Nanobody design against an HdeA/HdeB family protein

The binder covers a helical surface of an HdeA/HdeB family protein from Rhodobacterales, where aromatic side chains lie among glutamines, small residues and a few charges. Nothing here has been assayed: every structure and every effect on binding is a model's prediction.

Target sequence: MTRIALALLLLATPALAQETKEASCGYQAQVIRAIQEARMDRVKLRDVMKVIVASNPPWPANYSKAIPTYAPWVYDQKMRDLRKTDLGTSFEQQCLEQWELIQEQQKQLGN

Starting nanobody: QVQLQESGGGLVQAGGSLRLSCAASGNILSIIFMGWYRQAPGKEREFVAGILMSSPSYADSVKGRFTISRDNAKNTVYLQMNSLKPEDTAVYYCAAFSFPDLEWYWGQGTQVTVSS

Modelled complex:
């Protein structure tokens, strides 16, 4: 008497990766913090992308494309403000709030 | 996909003012930055002013003379240009940076000419 146990191998296909606004704003905040740290370390604006990418940052690699957008803004801050303020936290909060406003506007346009 | 439409360029005498507008449409949920770049003949395109979320930044050459603002409900940015100089003569491009696709979108440009 041979019992063949058919083990059903459930191959879970990976769900399509879909970043929530919380994940997206969180990764963007990490990028902002890295730029802020680089500026406080006196890395020149023209070098900041290279320095950050070389540090093997913890965010998905595509987020590094945002560094040229964020870096001029961080470098325009006064050094004393950078020592007192976590720009990443401020950015994350604004990112979440703006995401909701844009979704509301898109709903109106998409009627 | 994001579309940008600029308006408000023209001819103005030195010391005068202009206000540029740029309206965004399409997948505007993804836009995290809107701003202005300019290109004078024979020069590279350069940053003028931008808003990352609600935080404005300015090139040194325009600080104190130009003001950027955004109406988030209309997905429109404005550039108020005061005390214009002949050196401000350029084609002004609206730009947006989107996330998560990490793409730049550009308007067609609007000519600003400042005469002596």
């Amino acid at each position: 008497m041979t019992r063949i146990a058919l083990a059903l191998l459930l191959l879970a296909t990976p769900a399509l990766a879909q970043e929530t606004k919380e994940a997206s704003c969180g990764y963007q905040a990490q990028v902002i913090r890295a730029i802020q740290e680089a500026r406080m370390d006196r890395v020149k604006l023209r070098d900041v992308m290279k320095v950050i990418v070389a540090s093997n940052p913890p965010w998905p690699a595509n987020y590094s494309k945002a560094i040229p957008t964020y870096a001029p803004w961080v470098y325009d801050q006064k050094m004393r403000d950078l020592r007192k303020t976590d720009l990443g936290t401020s950015f994350e909060q604004q990112c979440l709030e703006q995401w909701e406003l844009i979704q509301e506007q898109q709903k109106q346009l998409g009627n | 996909q994001v579309q940008l439409q600029e308006s408000g360029g023209g001819l103005v005498q030195a010391g005068g003012s202009l206000r540029l507008s740029c309206a965004a449409s399409g997948n505007i949920l993804s836009i995290i930055f809107m701003g202005w770049y300019r290109q004078a003949p024979g020069k590279e395109r350069e940053f003028v002013a931008g808003i990352l979320m609600s935080s404005p930044s300015y090139a040194d050459s325009v600080k104190g003379r130009f003001t950027i603002s955004r109406d988030n409900a209309k997905n429109t940015v404005y550039l108020q240009m005061n005390s214009l100089k002949p050196e401000d003569t350029a084609v002004y491009y609206c730009a947006a940076f989107s996330f998560p696709d990490l793409e730049w979108y550009w308007g067609q440009g609007t000519q600003v000419t400042v005469s002596s």

Numbering runs sequentially along each chain and follows no antibody scheme. At the start, the binder's CDR1 touches target T69, Y70 and I102, and CDR2 meets Y70, W73, F91 and Q98. CDR3 reaches S24, Q28 and the stretch from N62 to T69, while framework K63 forms a salt bridge with target D76. Mutations always refer to the binder, and each variant is compared with the parent sequence, meaning the best design up to that point.

Variant 1. M53->Y/L102->E changes a CDR2 methionine lying against target F91 and Q98 and a CDR3 leucine resting on target N62 and Y63. Introduce the pair and what you get is a predicted decline in binding. The variant has no reliable placement, so its contacts are unknown. A carboxylate may be a poor substitute for leucine beside an aromatic ring, but either mutation could be responsible.

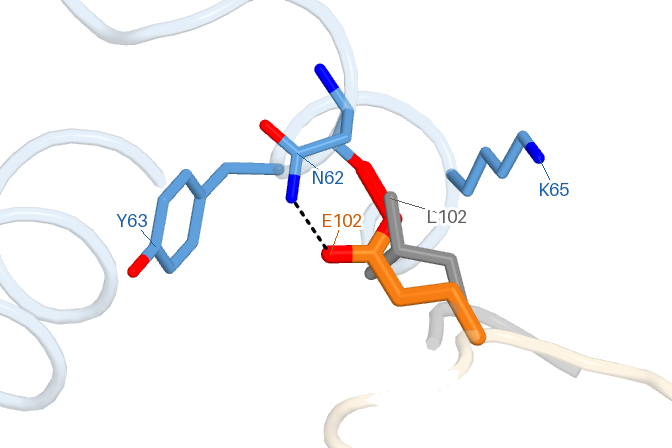
L102->E near target N62, Y63 and K65, with the old side chain gray, the new one orange and target residues blue. These views use one predicted model apiece and draw its polar contacts as dashes; the text goes by what most predictions agree on, which may be fewer bonds.

Variant 2. S55->N/L102->G alters a CDR2 serine that grazes target W73, along with the leucine on target N62 and Y63. The way I see the prediction, this is a loss for binding. The model cannot settle on a complex. Glycine removes the side chain and loosens the backbone, which may matter, although the asparagine cannot be excused.

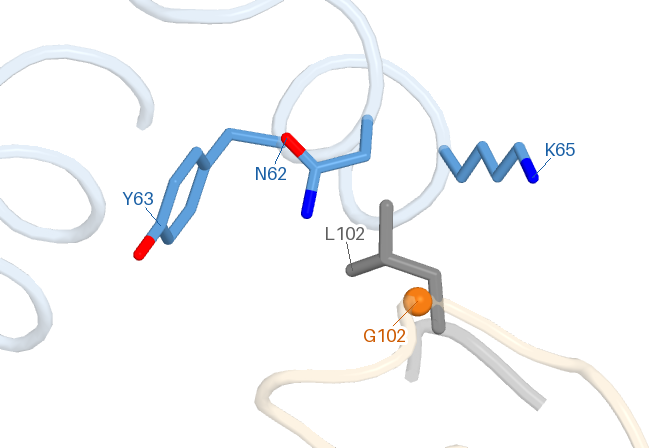
L102->G beside target N62, Y63 and K65.

Variant 3. F97->W enlarges the CDR3 ring that covers target K65, A66 and T69. Were the binder to take it on, the expected result would be a loss of binding. No dependable pose emerges. The indole may be hard to accommodate in this particular parent, but there are no contacts to confirm that.

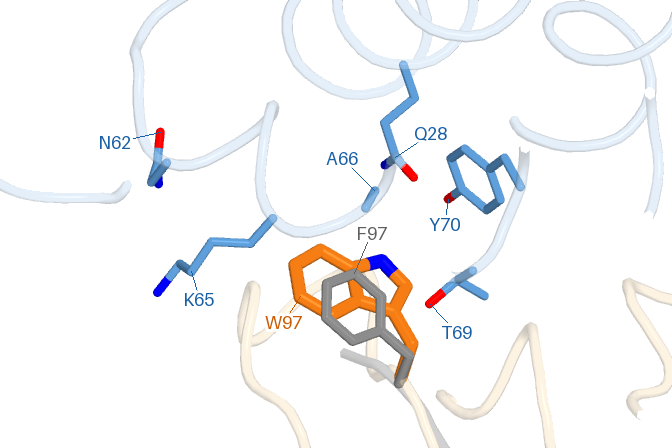
F97->W among target Q28, N62, K65, A66, T69 and Y70.

Variant 4. Y58->E replaces a CDR2 tyrosine that only brushes target D76. Bearing this substitution, the binder is predicted to bind with about unchanged strength. E58 remains marginal, while binder S57 gains a hydrogen bond to D76 and binder D60 comes close to that same negative charge. The attraction and repulsion may cancel, and the parent sequence is retained.

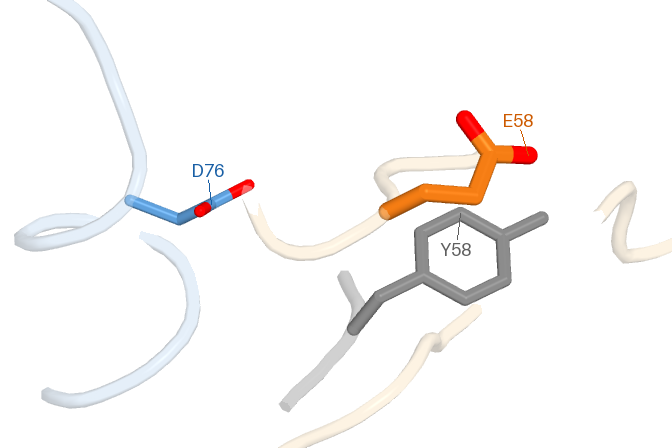
Y58->E next to target D76.

Variant 5. S55->I puts a branched hydrocarbon in place of the serine at the edge of target W73. It leaves the nanobody a weaker binder in the model, with no trustworthy pose. Isoleucine might seem a natural partner for tryptophan, but this part of the loop may favor a small polar residue.

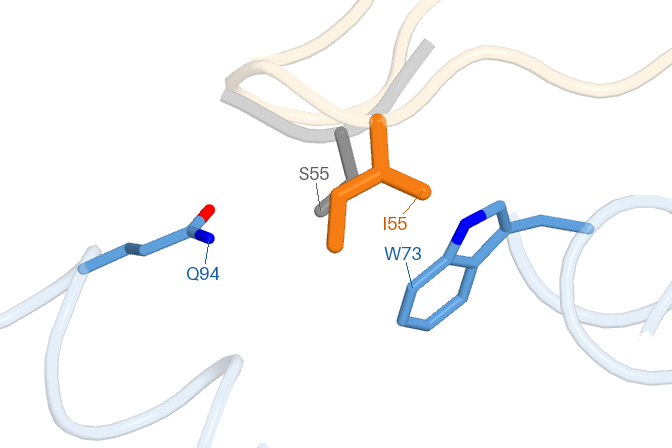
S55->I with target W73 and Q94.

Variant 6. S54->F changes the neighboring CDR2 serine, which has no lasting contact with the target. Introduce it and what you get is a computed decline in binding. The binder's position is uncertain, so contacts offer no explanation. A residue that touches nothing may still shape its loop.

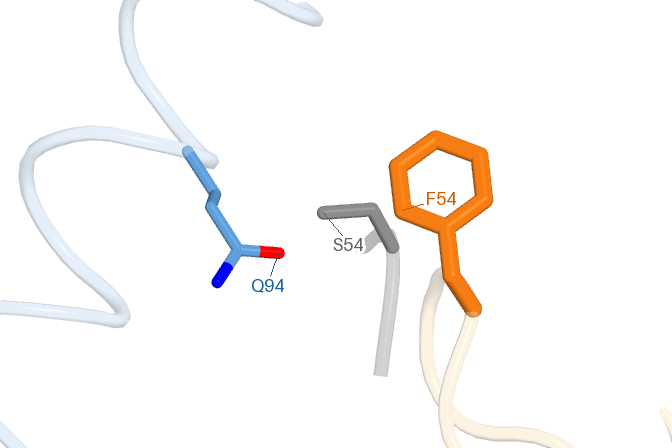
S54->F near target Q94.

Variant 7. L29->F/I32->L reshapes CDR1, where the leucine meets target I102 and the isoleucine meets target Y70. The way I see it, the pair is a predicted loss for binding. No convincing complex is found. Both replacements are hydrophobic, so size or branching may matter at one or both positions.

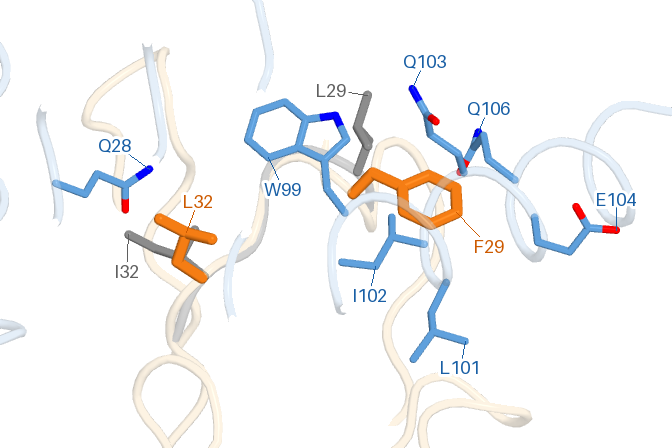
L29->F/I32->L overlaid on the parent's pose, with target residues including Q28, W99, L101 and I102.

Variant 8. M53->R/F99->K replaces the methionine on target F91 and Q98 and the CDR3 phenylalanine on target S24 and Q28. Were the binder to take on both, the modelled result would be a loss of binding. The pose is unresolved. Charged groups are costly to remove from water, and neither position has an acidic partner among its earlier contacts, which could account for the result.

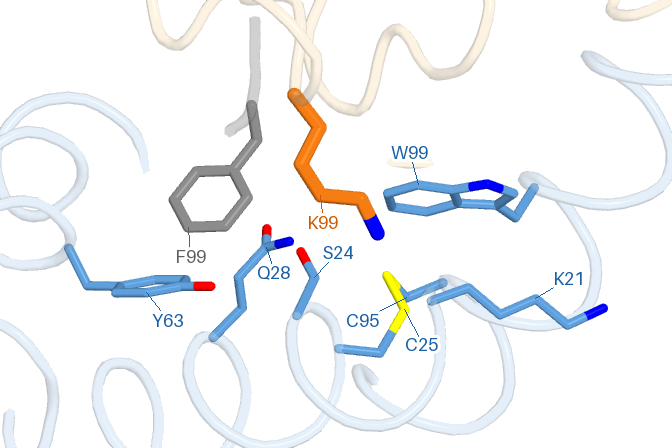
F99->K overlaid on the parent's pose, with target residues including S24, Q28, C95 and W99.

Variant 9. P100->V replaces a CDR3 proline that makes no consistent target contact. Bearing this substitution, the binder is predicted to bind far more strongly. V100 lies against target W99. Binder F99 trades its packing against target Q28 for a backbone hydrogen bond to it, binder L29 gains a backbone hydrogen bond to Q98, and binder I32 reaches F91. Valine supplies a nonpolar contact and lifts proline's backbone restriction, which probably lets the loops seat differently. This becomes the parent sequence.

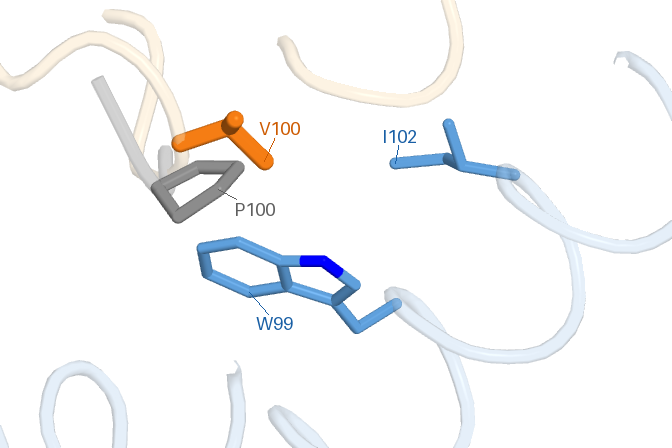
P100->V beside target W99 and I102, with the earlier binder overlaid on the variant's pose.

Variant 10. S30->R/F97->L changes a CDR1 serine that skims target I102 and the ring over target K65, A66 and T69. The pair leaves the nanobody a far weaker predicted binder, with no well-defined placement. A long charged side chain near I102 or the missing aromatic surface could be the cause, and the two are not separated here.

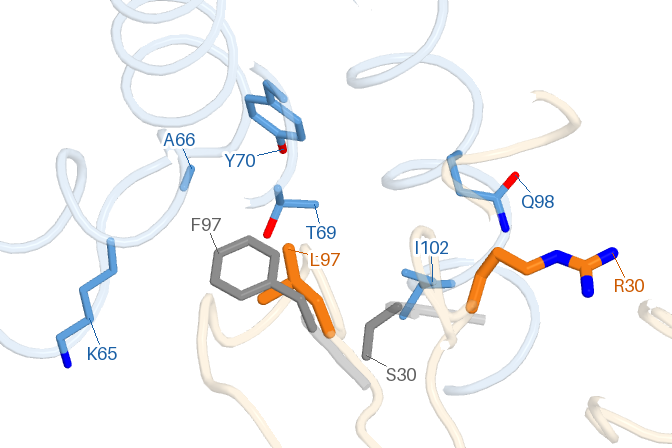
S30->R/F97->L overlaid on the parent's pose, with target K65, A66, T69, Y70, Q98 and I102.

Variant 11. F33->E/M53->F replaces the CDR1 ring on target T69 and the methionine, which in this parent only grazes target Q94. Introduce both and what you get is a large predicted improvement in binding. E33 still touches T69, F53 settles against F91 and Q94, and binder I32 adds a contact with Q98. Phenylalanine plausibly fills the space beside F91 better, while T69 can accept a polar neighbor, though neither mutation is tested alone. Both join the parent sequence.

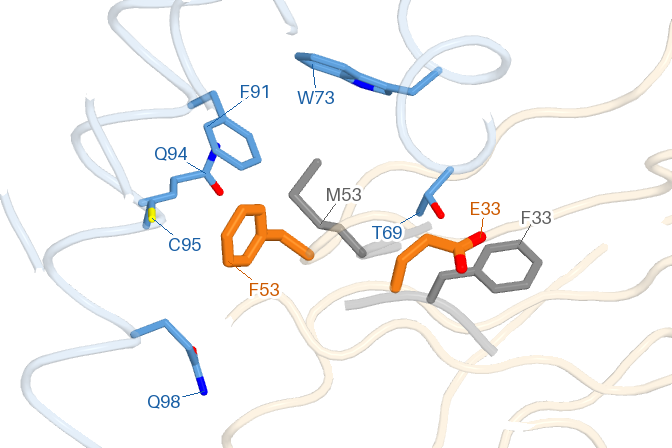
F33->E/M53->F with target residues including T69, F91, Q94 and Q98.

Variant 12. E33->Q/F53->D neutralizes the glutamate on target T69 and puts an acid in place of the ring on target F91 and Q94. The way I see it, this is a computed loss for binding. Q33 keeps T69, but D53 finds no stable partner. Binder L29 loses its hydrogen bond to Q98 and its contact with Q105, and binder I32 leaves Y70, although binder L102 picks up Q28. The short, charged aspartate is the likelier cause, since it cannot cover F91 as a ring does.

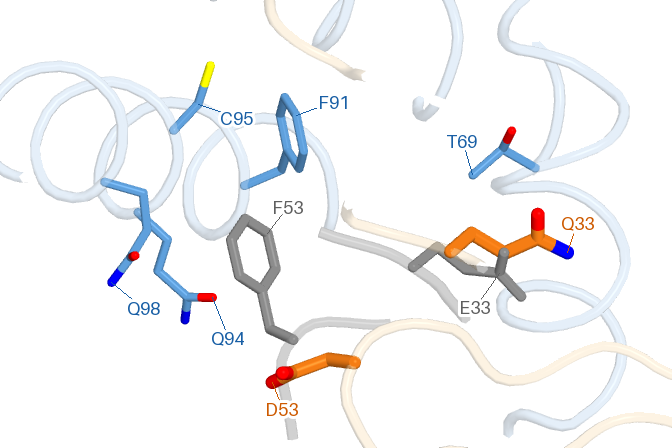
F53->D/E33->Q with target T69, F91, Q94, C95 and Q98.

Variant 13. L52->Q/S55->H changes the CDR2 leucine spanning target Y70 and W73 and the serine just touching W73. Were the binder to take on both, the predicted result would be a large loss of binding. Q52 and H55 each contact W73, but position 52 no longer reaches Y70. Binder S57 and Y58 lose their hold on D76 and binder I32 leaves Q98, while binder L102 gains Q28. A polar amide probably suits this aromatic patch poorly, and the larger histidine may also displace the loop.

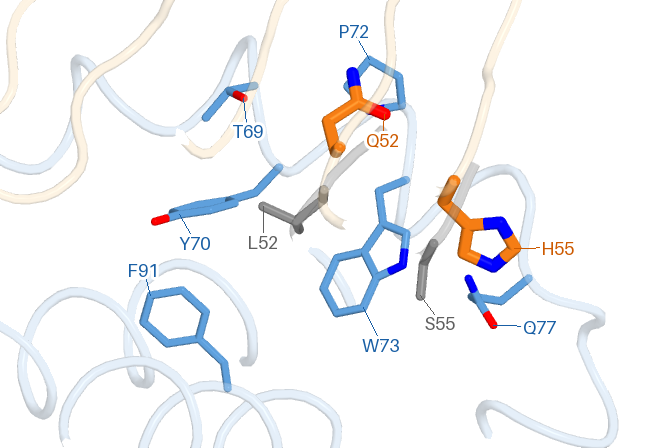
L52->Q/S55->H with target residues including Y70, P72, W73 and F91.

Variant 14. L29->V/F97->L shrinks two side chains: L29 touches target I102 and Q105, with a backbone hydrogen bond to Q98, and F97 covers target A66 and T69. Bearing these substitutions, the binder is expected to bind less strongly. V29 keeps the hydrogen bond and I102 but falls short of Q105, while L97 retains both partners. Binder E33 gains a hydrogen bond to T69 and binder L52 reaches F91, yet these apparently do not make up for the reduced nonpolar surface.

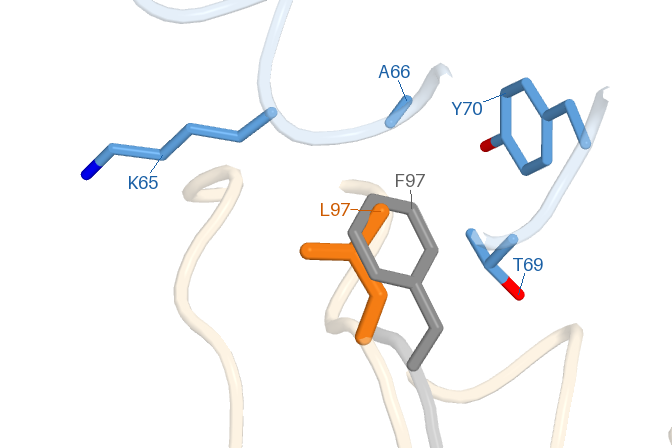
F97->L against target K65, A66, T69 and Y70.

Variant 15. I32->T/S55->N replaces the isoleucine nestled among target Y70, F91 and Q98 and the serine bordering target W73. The pair leaves the nanobody a weaker binder by prediction. T32 keeps only a faint contact with Y70, although N55 rests on W73 and binder E33 hydrogen-bonds to T69. Threonine is probably too small and polar for this aromatic pocket, but the asparagine may contribute, as it also appears in variant 2.

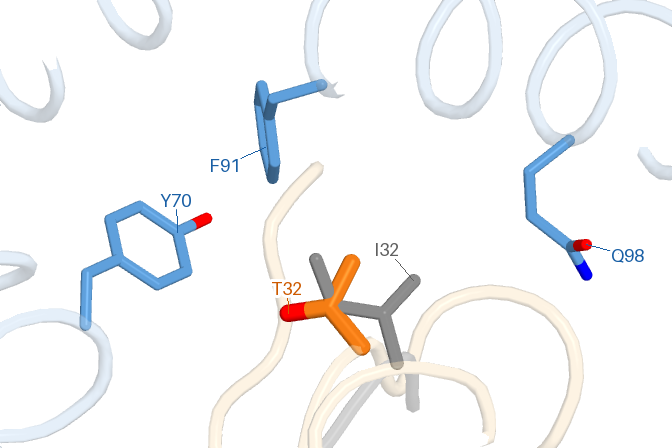
I32->T among target Y70, F91 and Q98.

Variant 16. I28->T/W104->N changes a CDR1 isoleucine with no persistent target contact and a CDR3 tryptophan lying over target P68 and T69. Introduce them and what you get is a modelled improvement in binding. T28 also stays clear of the target, while N104 hydrogen-bonds to T69. Binder L52 gains F91, S55 hydrogen-bonds to W73, and S57 also meets W73. A compact amide may match the threonine hydroxyl and let CDR2 sit closer, though an indirect effect of T28 remains possible. Both mutations are carried forward.

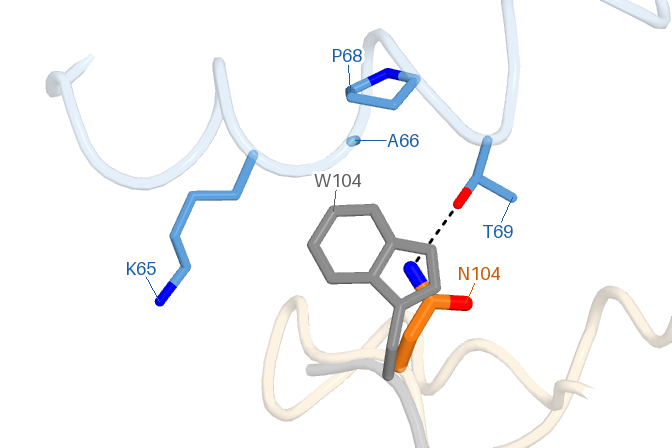
W104->N near target K65, A66, P68 and T69.

Variant 17. E33->Q, now on its own, removes the charge from the residue touching target T69. The way I see it, this is a non-event for predicted binding. Q33 keeps the same contact, so the charge appears dispensable, which points more firmly to F53->D as the cause in variant 12. The parent sequence keeps E33.

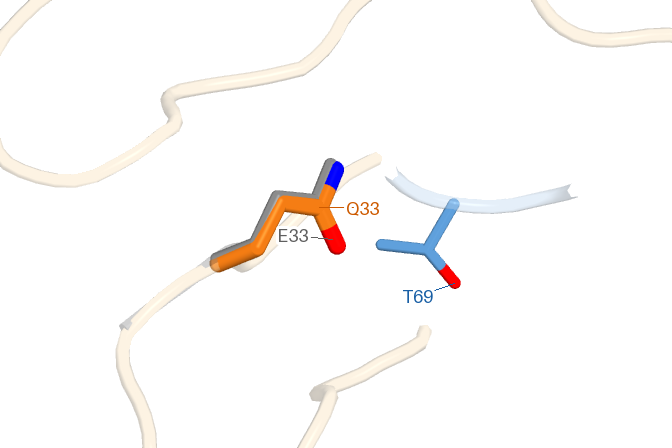
E33->Q beside target T69.

Variant 18. F99->R/N104->R replaces the ring enclosed by target C95, Q98, W99 and I102, whose backbone bonds to Q28, and the asparagine bonded to target T69. Were the binder to take on both, the computed result would be a large loss of binding. R99 keeps only the backbone bond, and R104 shifts to P68, contacting it and hydrogen-bonding to its backbone. Binder V100 loses W99 and binder S55 loses its bond to W73, although binder F53 gains Q98. Emptying the largely nonpolar pocket is the likeliest cause, consistent with variant 8, but R104 may share the blame.

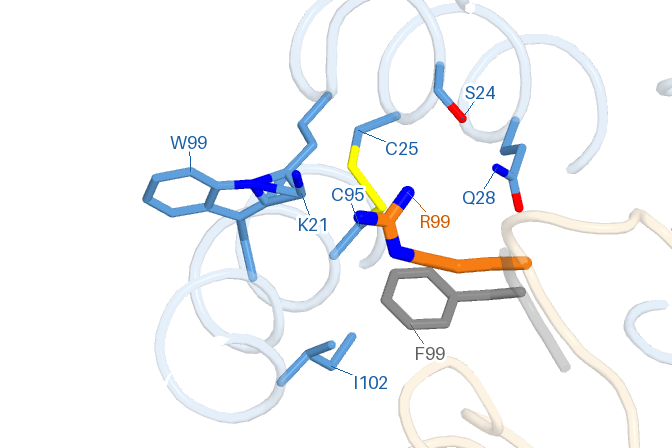
F99->R with target residues including Q28, C95, W99 and I102.

Variant 19. F97->W returns in a parent where the phenylalanine covers target A66, T69 and Y70. Bearing it, the binder is predicted to bind with about unchanged strength. W97 keeps those partners, adds K65 and hydrogen-bonds to Y70, while binder L102 gains a backbone hydrogen bond to K65. These additions bring no clear benefit, and F97 stays. The contrast with variant 3 suggests that tolerance of the larger ring depends on the rest of the interface.

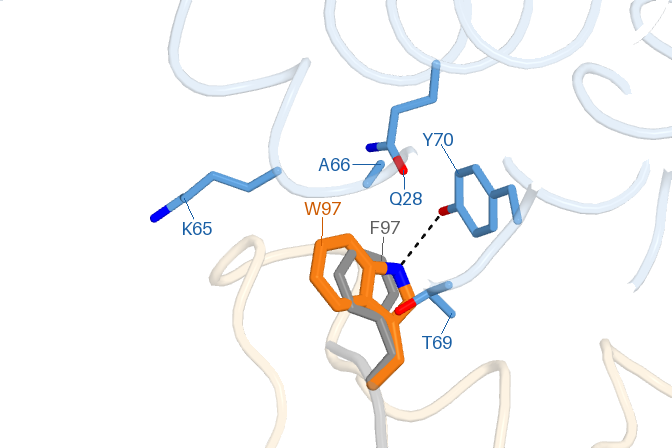
F97->W among target Q28, K65, A66, T69 and Y70.

The best design overall is variant 16, which carries I28->T/F33->E/M53->F/P100->V/W104->N. It is predicted to bind far better than the starting nanobody, with a confidently modelled interface.

Final sequence: QVQLQESGGGLVQAGGSLRLSCAASGNTLSIIEMGWYRQAPGKEREFVAGILFSSPSYADSVKGRFTISRDNAKNTVYLQMNSLKPEDTAVYYCAAFSFVDLENYWGQGTQVTVSS

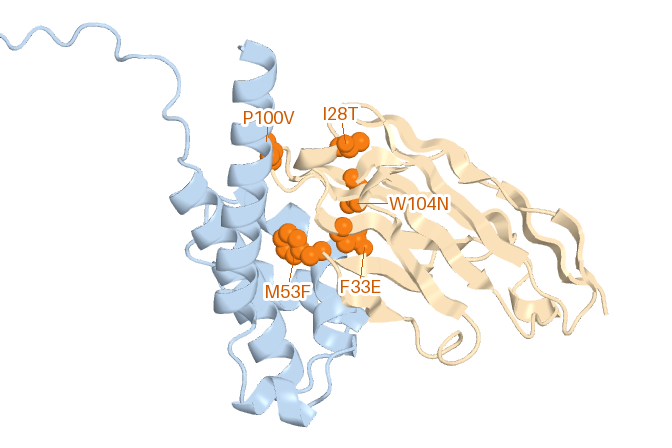
The whole final complex, with the target pale blue, the binder pale orange and side chains that differ from the start as orange spheres.

The predictions favor a binder that covers this target's aromatic patches with well-fitted nonpolar side chains. In CDR3, that means F99 in the pocket of target C95, Q98, W99 and I102, with V100 against W99. Valine in place of proline is the only gain traced to a single mutation. An aromatic residue at binder position 97 covers A66, T69 and Y70, and L102 rests on N62 and Y63. From the other loops, binder I32, L52 and F53 gather around target F91, while L29 reaches I102 and Q105.

Polar residues are favored around these patches. Binder N104 bonds to target T69, position 33 accepts glutamate or glutamine, and S55 bonds to W73. The final model also has salt bridges from binder K63 to target D76 and from binder E103 to target K65, though neither is tested by mutation.

The predictions discourage charge at binder positions 53, 99 and 102, smaller or more polar residues at 29, 32 and 52, leucine at 97, and bulk at 54 and 55. Most of these warnings come from paired mutations and are correspondingly tentative, while S54->F and S55->I each lower predicted binding on their own in the starting design.